# Recognition of DNA recombination-mediator protein A by a helical minibinder

The target, DNA recombination-mediator protein A: MKRIGVTGHRSIPDEALGHVRDGLRAVLREHEGPLEALSSLAEGADQLFAAIALECGADLTVVIPSGDYEDRFEDPGALAGYRRLKGRASQEIRLAFARSTDEAYYAAGTYIADSCDRLVAVWDGLPARGHGGTAEIVAYARALGKPVTVVWREGAARD

The starting minibinder, 91 residues long: SMREEVRRFLEERLPELDEEQRREIEETIGRLIELFGREGATLEELREEFHRVRERILELGEELGIDPEFTARAVYAVSRLYVEHVSRRLQ

The site combined a target loop, carrying Ala96, Phe97 and Ala98, with an adjoining helical surface. There the target offered the rings of Tyr106 and Tyr140, the nonpolar side chains of Ala139, Ala143 and Leu144, and the acidic groups of Glu103, Asp114 and Glu136. The starting binder met this site with its third and fourth helices.

Every structure here was computed, and every statement about binding was inferred from those models without any measurement. In each round, a mutation was made in the best design so far, called the template, and judged against it.

## Two arginines and the start of helix 4

The first round changed binder Arg80 to Ser, in helix 4, and the predicted effect was neutral. The arginine had formed a salt bridge with target Glu136, whereas the short serine found no lasting partner. Binder Tyr76 also lost its contact with target Glu103. The salt bridge apparently added little, as often happens when water competes for both charges. The starting design remained the template.

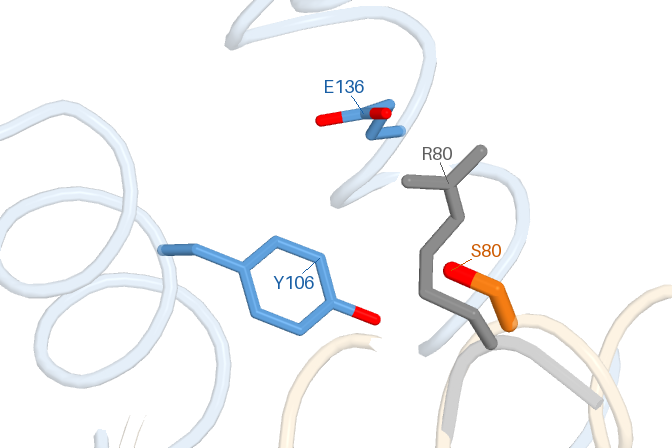
Binder Arg80 to Ser, with the old side chain in gray, the new one in orange, and target Tyr106 and Glu136 in blue. In every panel, a dashed line is a polar contact in that particular model; the text goes by what most predictions agree on, which may be fewer bonds.

Mutating binder Arg47 to Trp, in helix 3, was expected to hurt severely. Arginine had rested against target Leu144, but with tryptophan the binder could no longer be placed reliably on the target. A broad, rigid ring may not have fitted where a flexible chain did.

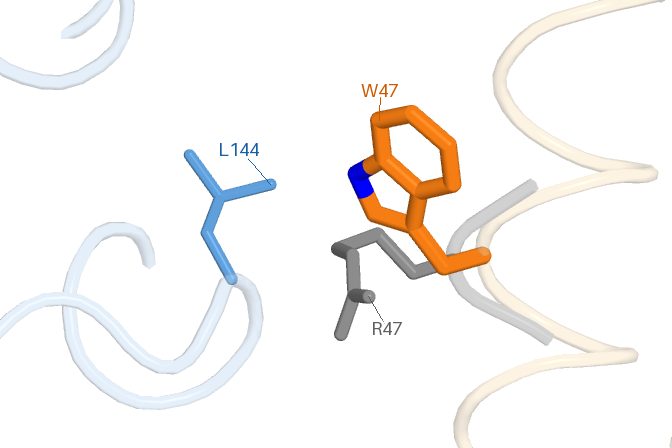
Binder Arg47 to Trp, beside target Leu144.

Binder Pro68 to Glu, early in helix 4, was expected neither to help nor to hurt. Glutamate lay against target Ala96 just as proline had, which suggested that this contact did not require the proline ring. The template kept Pro68.

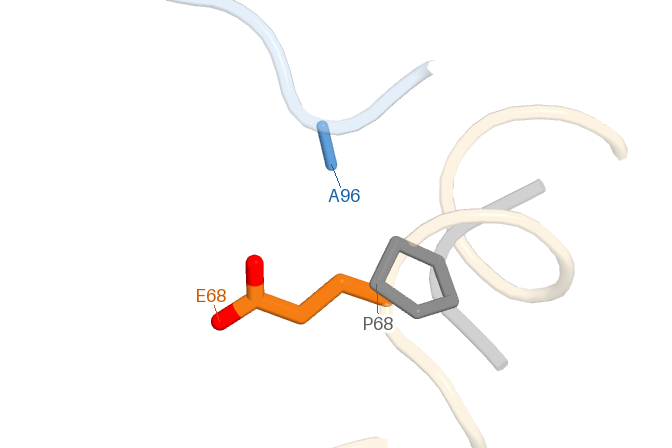
Binder Pro68 to Glu, next to target Ala96.

## The face against the target's helices

For binder Ser79 to Tyr, midway along helix 4, the predicted effect was strongly negative. The small serine had fitted against target Tyr106, and the variant had no dependable binding mode. The likeliest reading was that the two surfaces lay too close here to admit another aromatic ring.

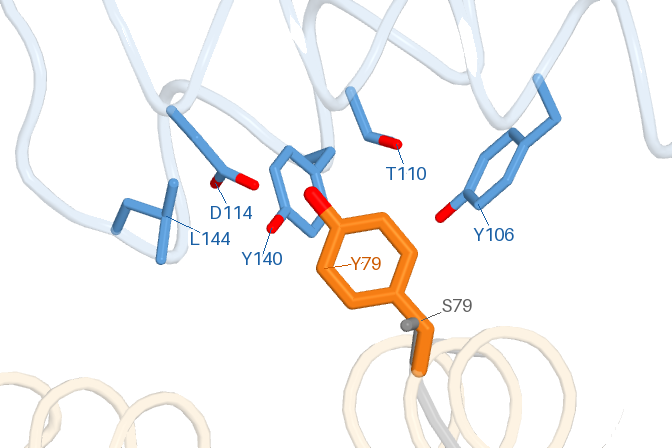
Binder Ser79 to Tyr, overlaid on the template's pose, with target Tyr106, Thr110, Asp114, Tyr140 and Leu144.

The next round took binder Tyr82 to Arg, a turn further along, and this was expected to hurt badly. Tyrosine had covered target Ala143 and hydrogen-bonded to its backbone. With arginine, the model gave no trustworthy complex, perhaps because a charged group was a poor match for this nonpolar patch.

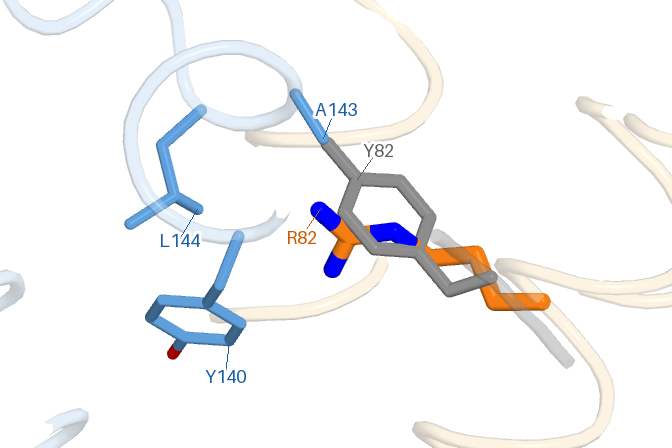
Binder Tyr82 to Arg, superimposed on the template's pose, near target Tyr140, Ala143 and Leu144.

Changing binder Arg47 to Leu made essentially no predicted difference. Leucine preserved the packing against target Leu144, and elsewhere binder Arg13 gained a salt bridge to target Glu103. Taken with the tryptophan result, this suggested that position 47 needed a nonpolar chain of moderate bulk more than a charge. The mutation was not carried forward.

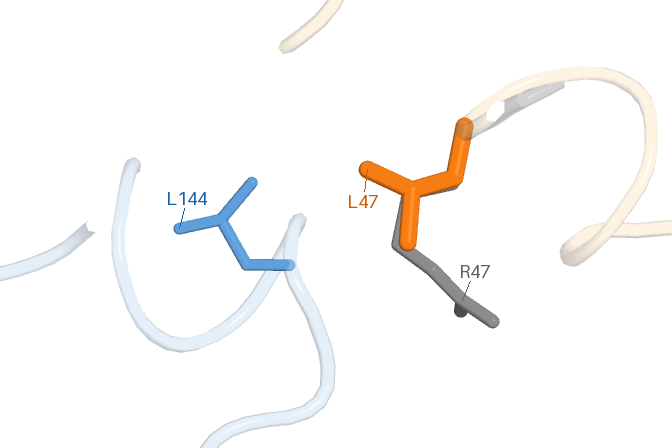
Binder Arg47 to Leu, beside target Leu144.

Binder Val83 to Trp, in helix 4, had a large negative predicted effect. Valine had sat against target Ala139 and Tyr140, while the tryptophan variant could not be positioned with any certainty. The largest side chain probably held the helices apart.

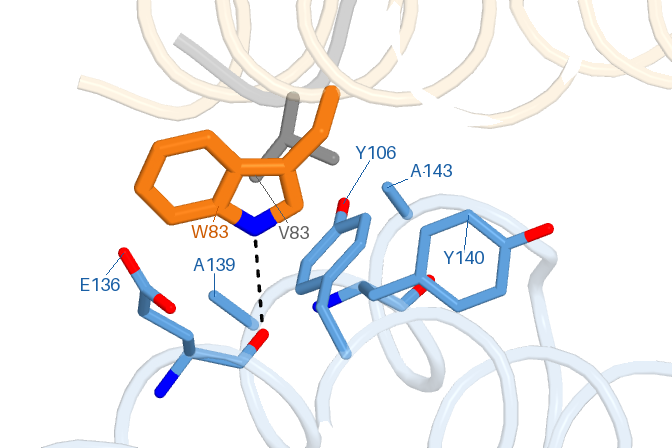
Binder Val83 to Trp, among target Tyr106, Glu136, Ala139, Tyr140 and Ala143.

With binder Tyr82 to Ile, the predicted effect was negligible. Both the hydrogen bond and the packing with target Ala143 disappeared, and isoleucine only grazed target Leu144, although binder Val83 picked up a contact with target Ala143. The hydrogen bond thus seemed dispensable, so arginine's earlier penalty more plausibly arose from its charge or shape. Tyr82 stayed in the template.

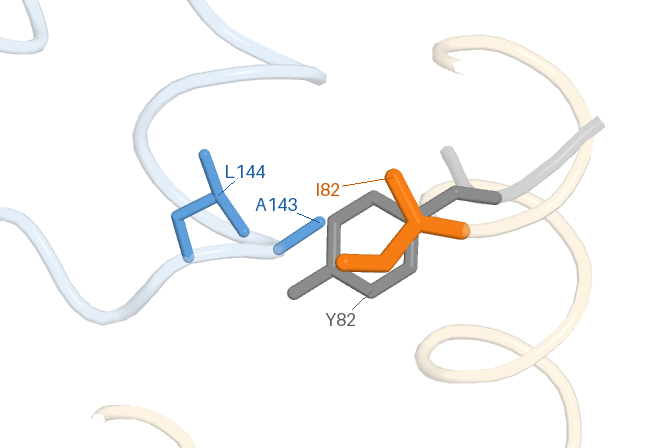
Binder Tyr82 to Ile, with target Ala143 and Leu144.

Binder Arg80 to Asn was expected to leave binding much as it was. The salt bridge to target Glu136 gave way to a glancing contact with target Tyr106. Two uncharged replacements had now been tolerated, strengthening the inference that this ion pair was optional. The template was still the starting design.

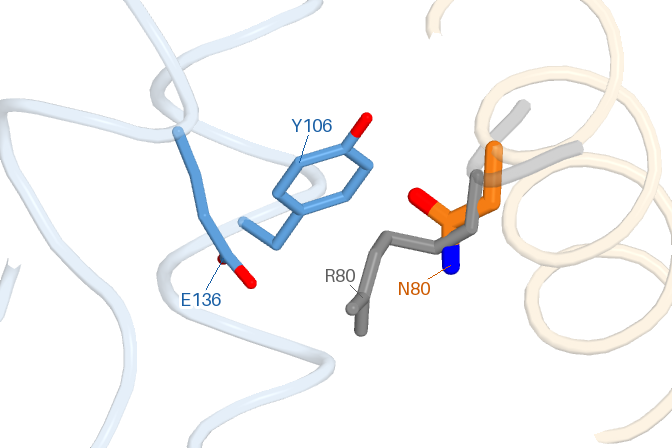
Binder Arg80 to Asn, near target Tyr106 and Glu136.

The following round changed binder Val83 to Ala, which was expected to help. Valine had touched both Ala139 and Tyr140 of the target, and alanine kept only the latter. At target Glu103, a salt bridge from binder Arg13 appeared while packing by binder Arg73 was lost. That bridge had also formed without benefit in the Leu47 variant, so it was a doubtful explanation. More plausibly, a methyl group let helix 4 settle more comfortably, consistent with the penalty for tryptophan here. This variant became the template.

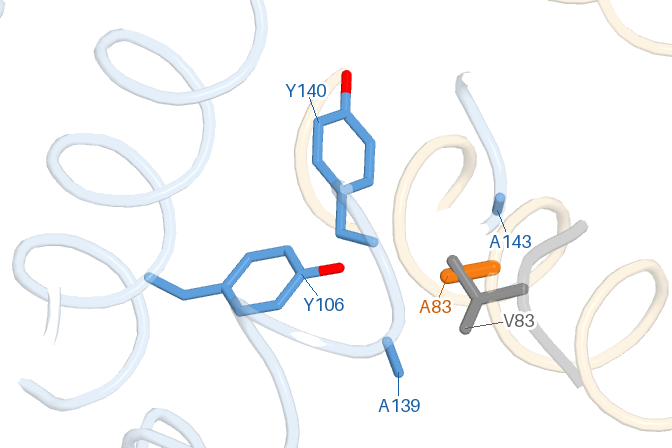
Binder Val83 to Ala, among target Tyr106, Ala139, Tyr140 and Ala143.

Binder Val86 to Leu, near the end of helix 4, was expected to hurt greatly. Valine had been in contact with target Ala143, and with leucine no convincing arrangement of the two proteins emerged. Both residues are nonpolar, so leucine's longer reach or different branching was the probable cause.

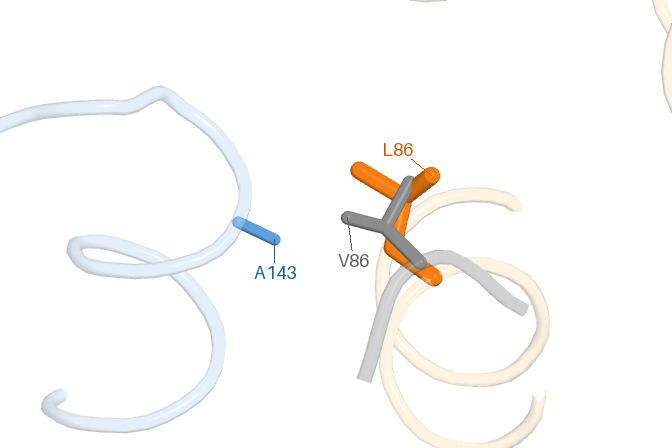
Binder Val86 to Leu, opposite target Ala143.

For binder Tyr76 to Phe, in the middle of helix 4, the predicted effect was negative. The ring still lay against target Glu103 and Tyr106, and binder Ser79 gained a contact with target Tyr140. The tyrosine hydroxyl appeared to matter, but the contacts did not show why. Tyr76 was retained.

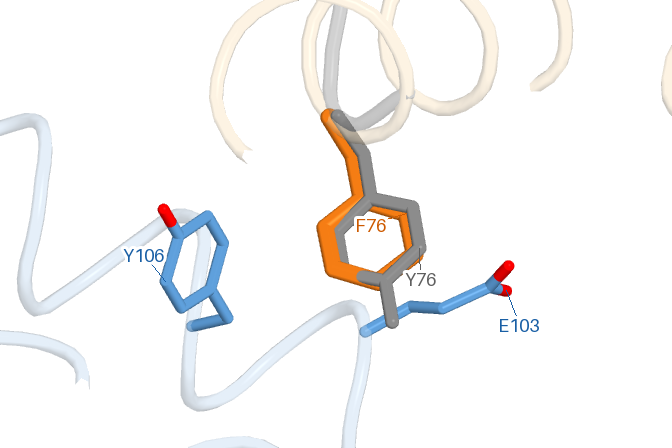
Binder Tyr76 to Phe, with target Glu103 and Tyr106.

## The two ends of helix 4

Mutation of binder Pro68 to Trp had a strongly negative predicted effect. In this template the proline only brushed target Ala96, yet tryptophan left the binder's placement unresolved. Since glutamate had been tolerated in the starting design, the bulk of the new ring seemed a likelier cause than the loss of proline.

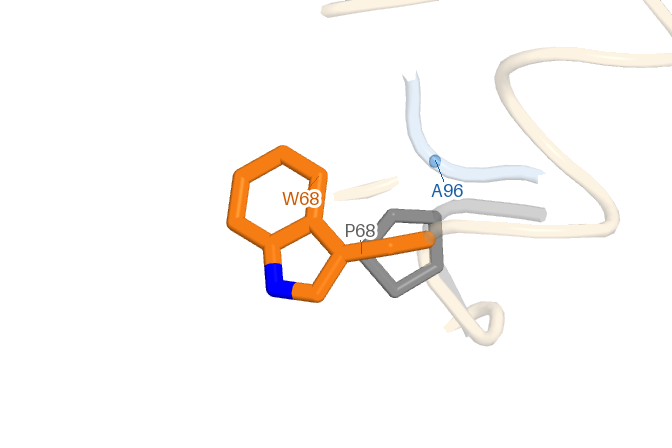
Binder Pro68 to Trp, overlaid on the template's pose, beside target Ala96.

Binder Glu69 to Ser, at the neighboring position, was expected to hurt severely. Glutamate had stretched along target Phe97 and hydrogen-bonded to the backbone of target Ala98. The serine variant yielded no reliable complex, presumably because its side chain was too short to hold the loop in either way.

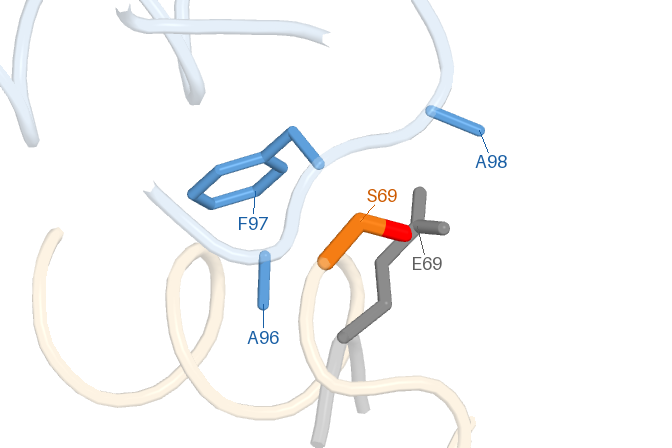
Binder Glu69 to Ser, superimposed on the template's pose, with target Ala96, Phe97 and Ala98.

At the other end of the helix, the predicted effect of binder Val86 to Ala was large and negative. Alanine still touched target Ala143, and binder Arg73 regained its contact with target Glu103, so the contacts alone did not account for the drop. With a larger and a smaller residue both disfavored, the position appeared to need something close to valine's size and shape.

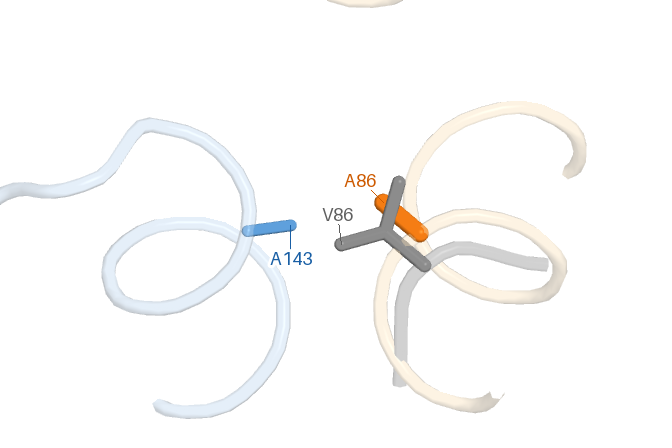
Binder Val86 to Ala, opposite target Ala143.

Changing binder Ala72 to Gly, in the early part of helix 4, was expected to hurt. The alanine methyl had pressed against the ring of target Phe97, which glycine scarcely reached, and binder Phe50 lost a contact with target Leu144. Both the missing methyl and glycine's weak preference for helices could have contributed. The template kept Ala72.

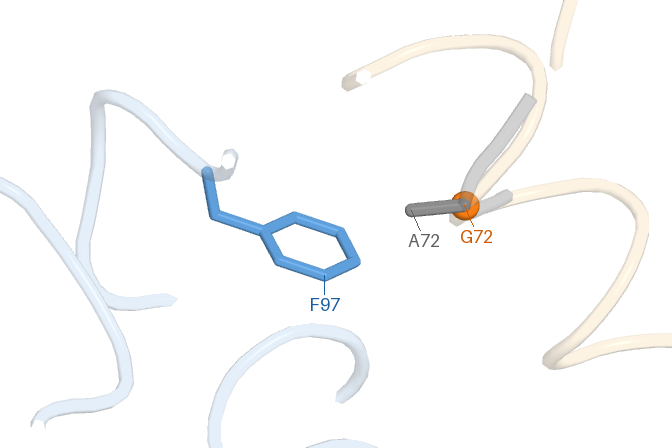
Binder Ala72 to Gly, facing target Phe97.

## Around target Tyr140 and Phe97

For binder Phe50 to His, in helix 3, the predicted effect was positive. Phenylalanine had contacted target Tyr140 and Leu144, whereas histidine lay against Tyr140 alone. Other contacts shifted toward the target loop: binder Glu69 added target Ala96, and binder Tyr76 left target Glu103 and Tyr106 for Phe97. Binder Arg73 also came to rest on target Glu103. The smaller, more polar ring may have suited the target tyrosine while letting the binder sit a little differently. This variant became the template, carrying both His50 and Ala83.

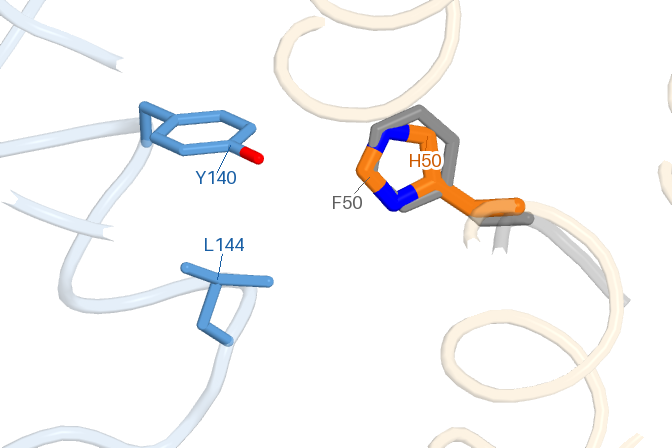
Binder Phe50 to His, with target Tyr140 and Leu144.

Binder Glu69 to Asn was expected to hurt greatly. Glutamate had packed against target Ala96 and Phe97 and hydrogen-bonded to the backbone of Ala98, but asparagine only skimmed all three. As with serine, a shorter, uncharged side chain seemed unable to replace it, though these variants did not separate length from charge. The mutation was discarded.

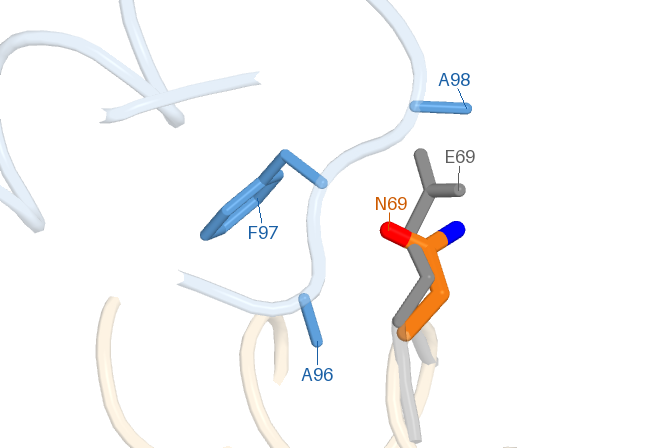
Binder Glu69 to Asn, with target Ala96, Phe97 and Ala98.

## The interface as a whole

The best design combined Phe50 to His with Val83 to Ala. Its predicted binding was far better than that of the starting design, and its interface was modelled with confidence.

The final sequence: SMREEVRRFLEERLPELDEEQRREIEETIGRLIELFGREGATLEELREEHHRVRERILELGEELGIDPEFTARAVYAVSRLYAEHVSRRLQ

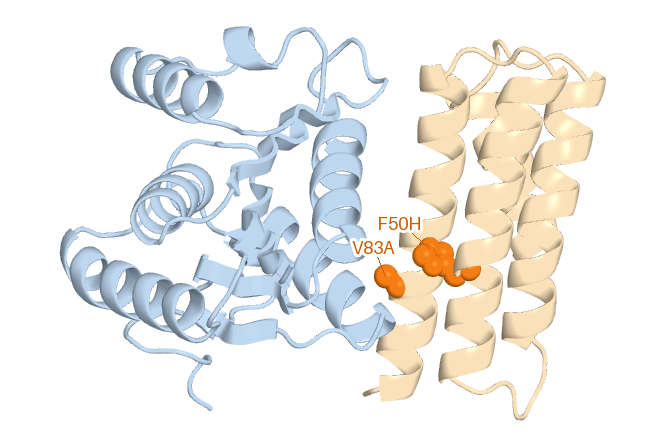
The whole final complex, with the target in pale blue, the binder in pale orange, and the mutated binder side chains His50 and Ala83 as orange spheres.

At the target loop, the predictions favored a binder with Glu69, long enough to lie along target Phe97 and reach the backbone of Ala98, and with a methyl group at position 72. They also preferred tyrosine to phenylalanine at binder position 76, which in the final model rested on target Phe97, Ala107 and Thr110.

On the helical surface, they favored modest side chains around target Tyr140: histidine over phenylalanine at binder position 50, serine over tyrosine at 79, and alanine over valine at 83. Against target Ala143, they called for valine at binder position 86, with tyrosine or isoleucine acceptable nearby at 82. Either arginine or leucine served at binder position 47, against target Leu144. Among the salt bridges, that of binder Arg80 appeared optional, while those from binder Arg13 to target Glu103 and from binder Arg54 to target Asp114 were never tested by mutation.

The changes to avoid in the binder, according to the predictions, were tryptophan at 47, 68 or 83, tyrosine at 79, arginine at 82, glycine at 72, a shorter neutral residue at 69, and a step up or down in size at 86. Overall, they favored a compact, closely fitting helical face, held at one end by a glutamate on the target loop.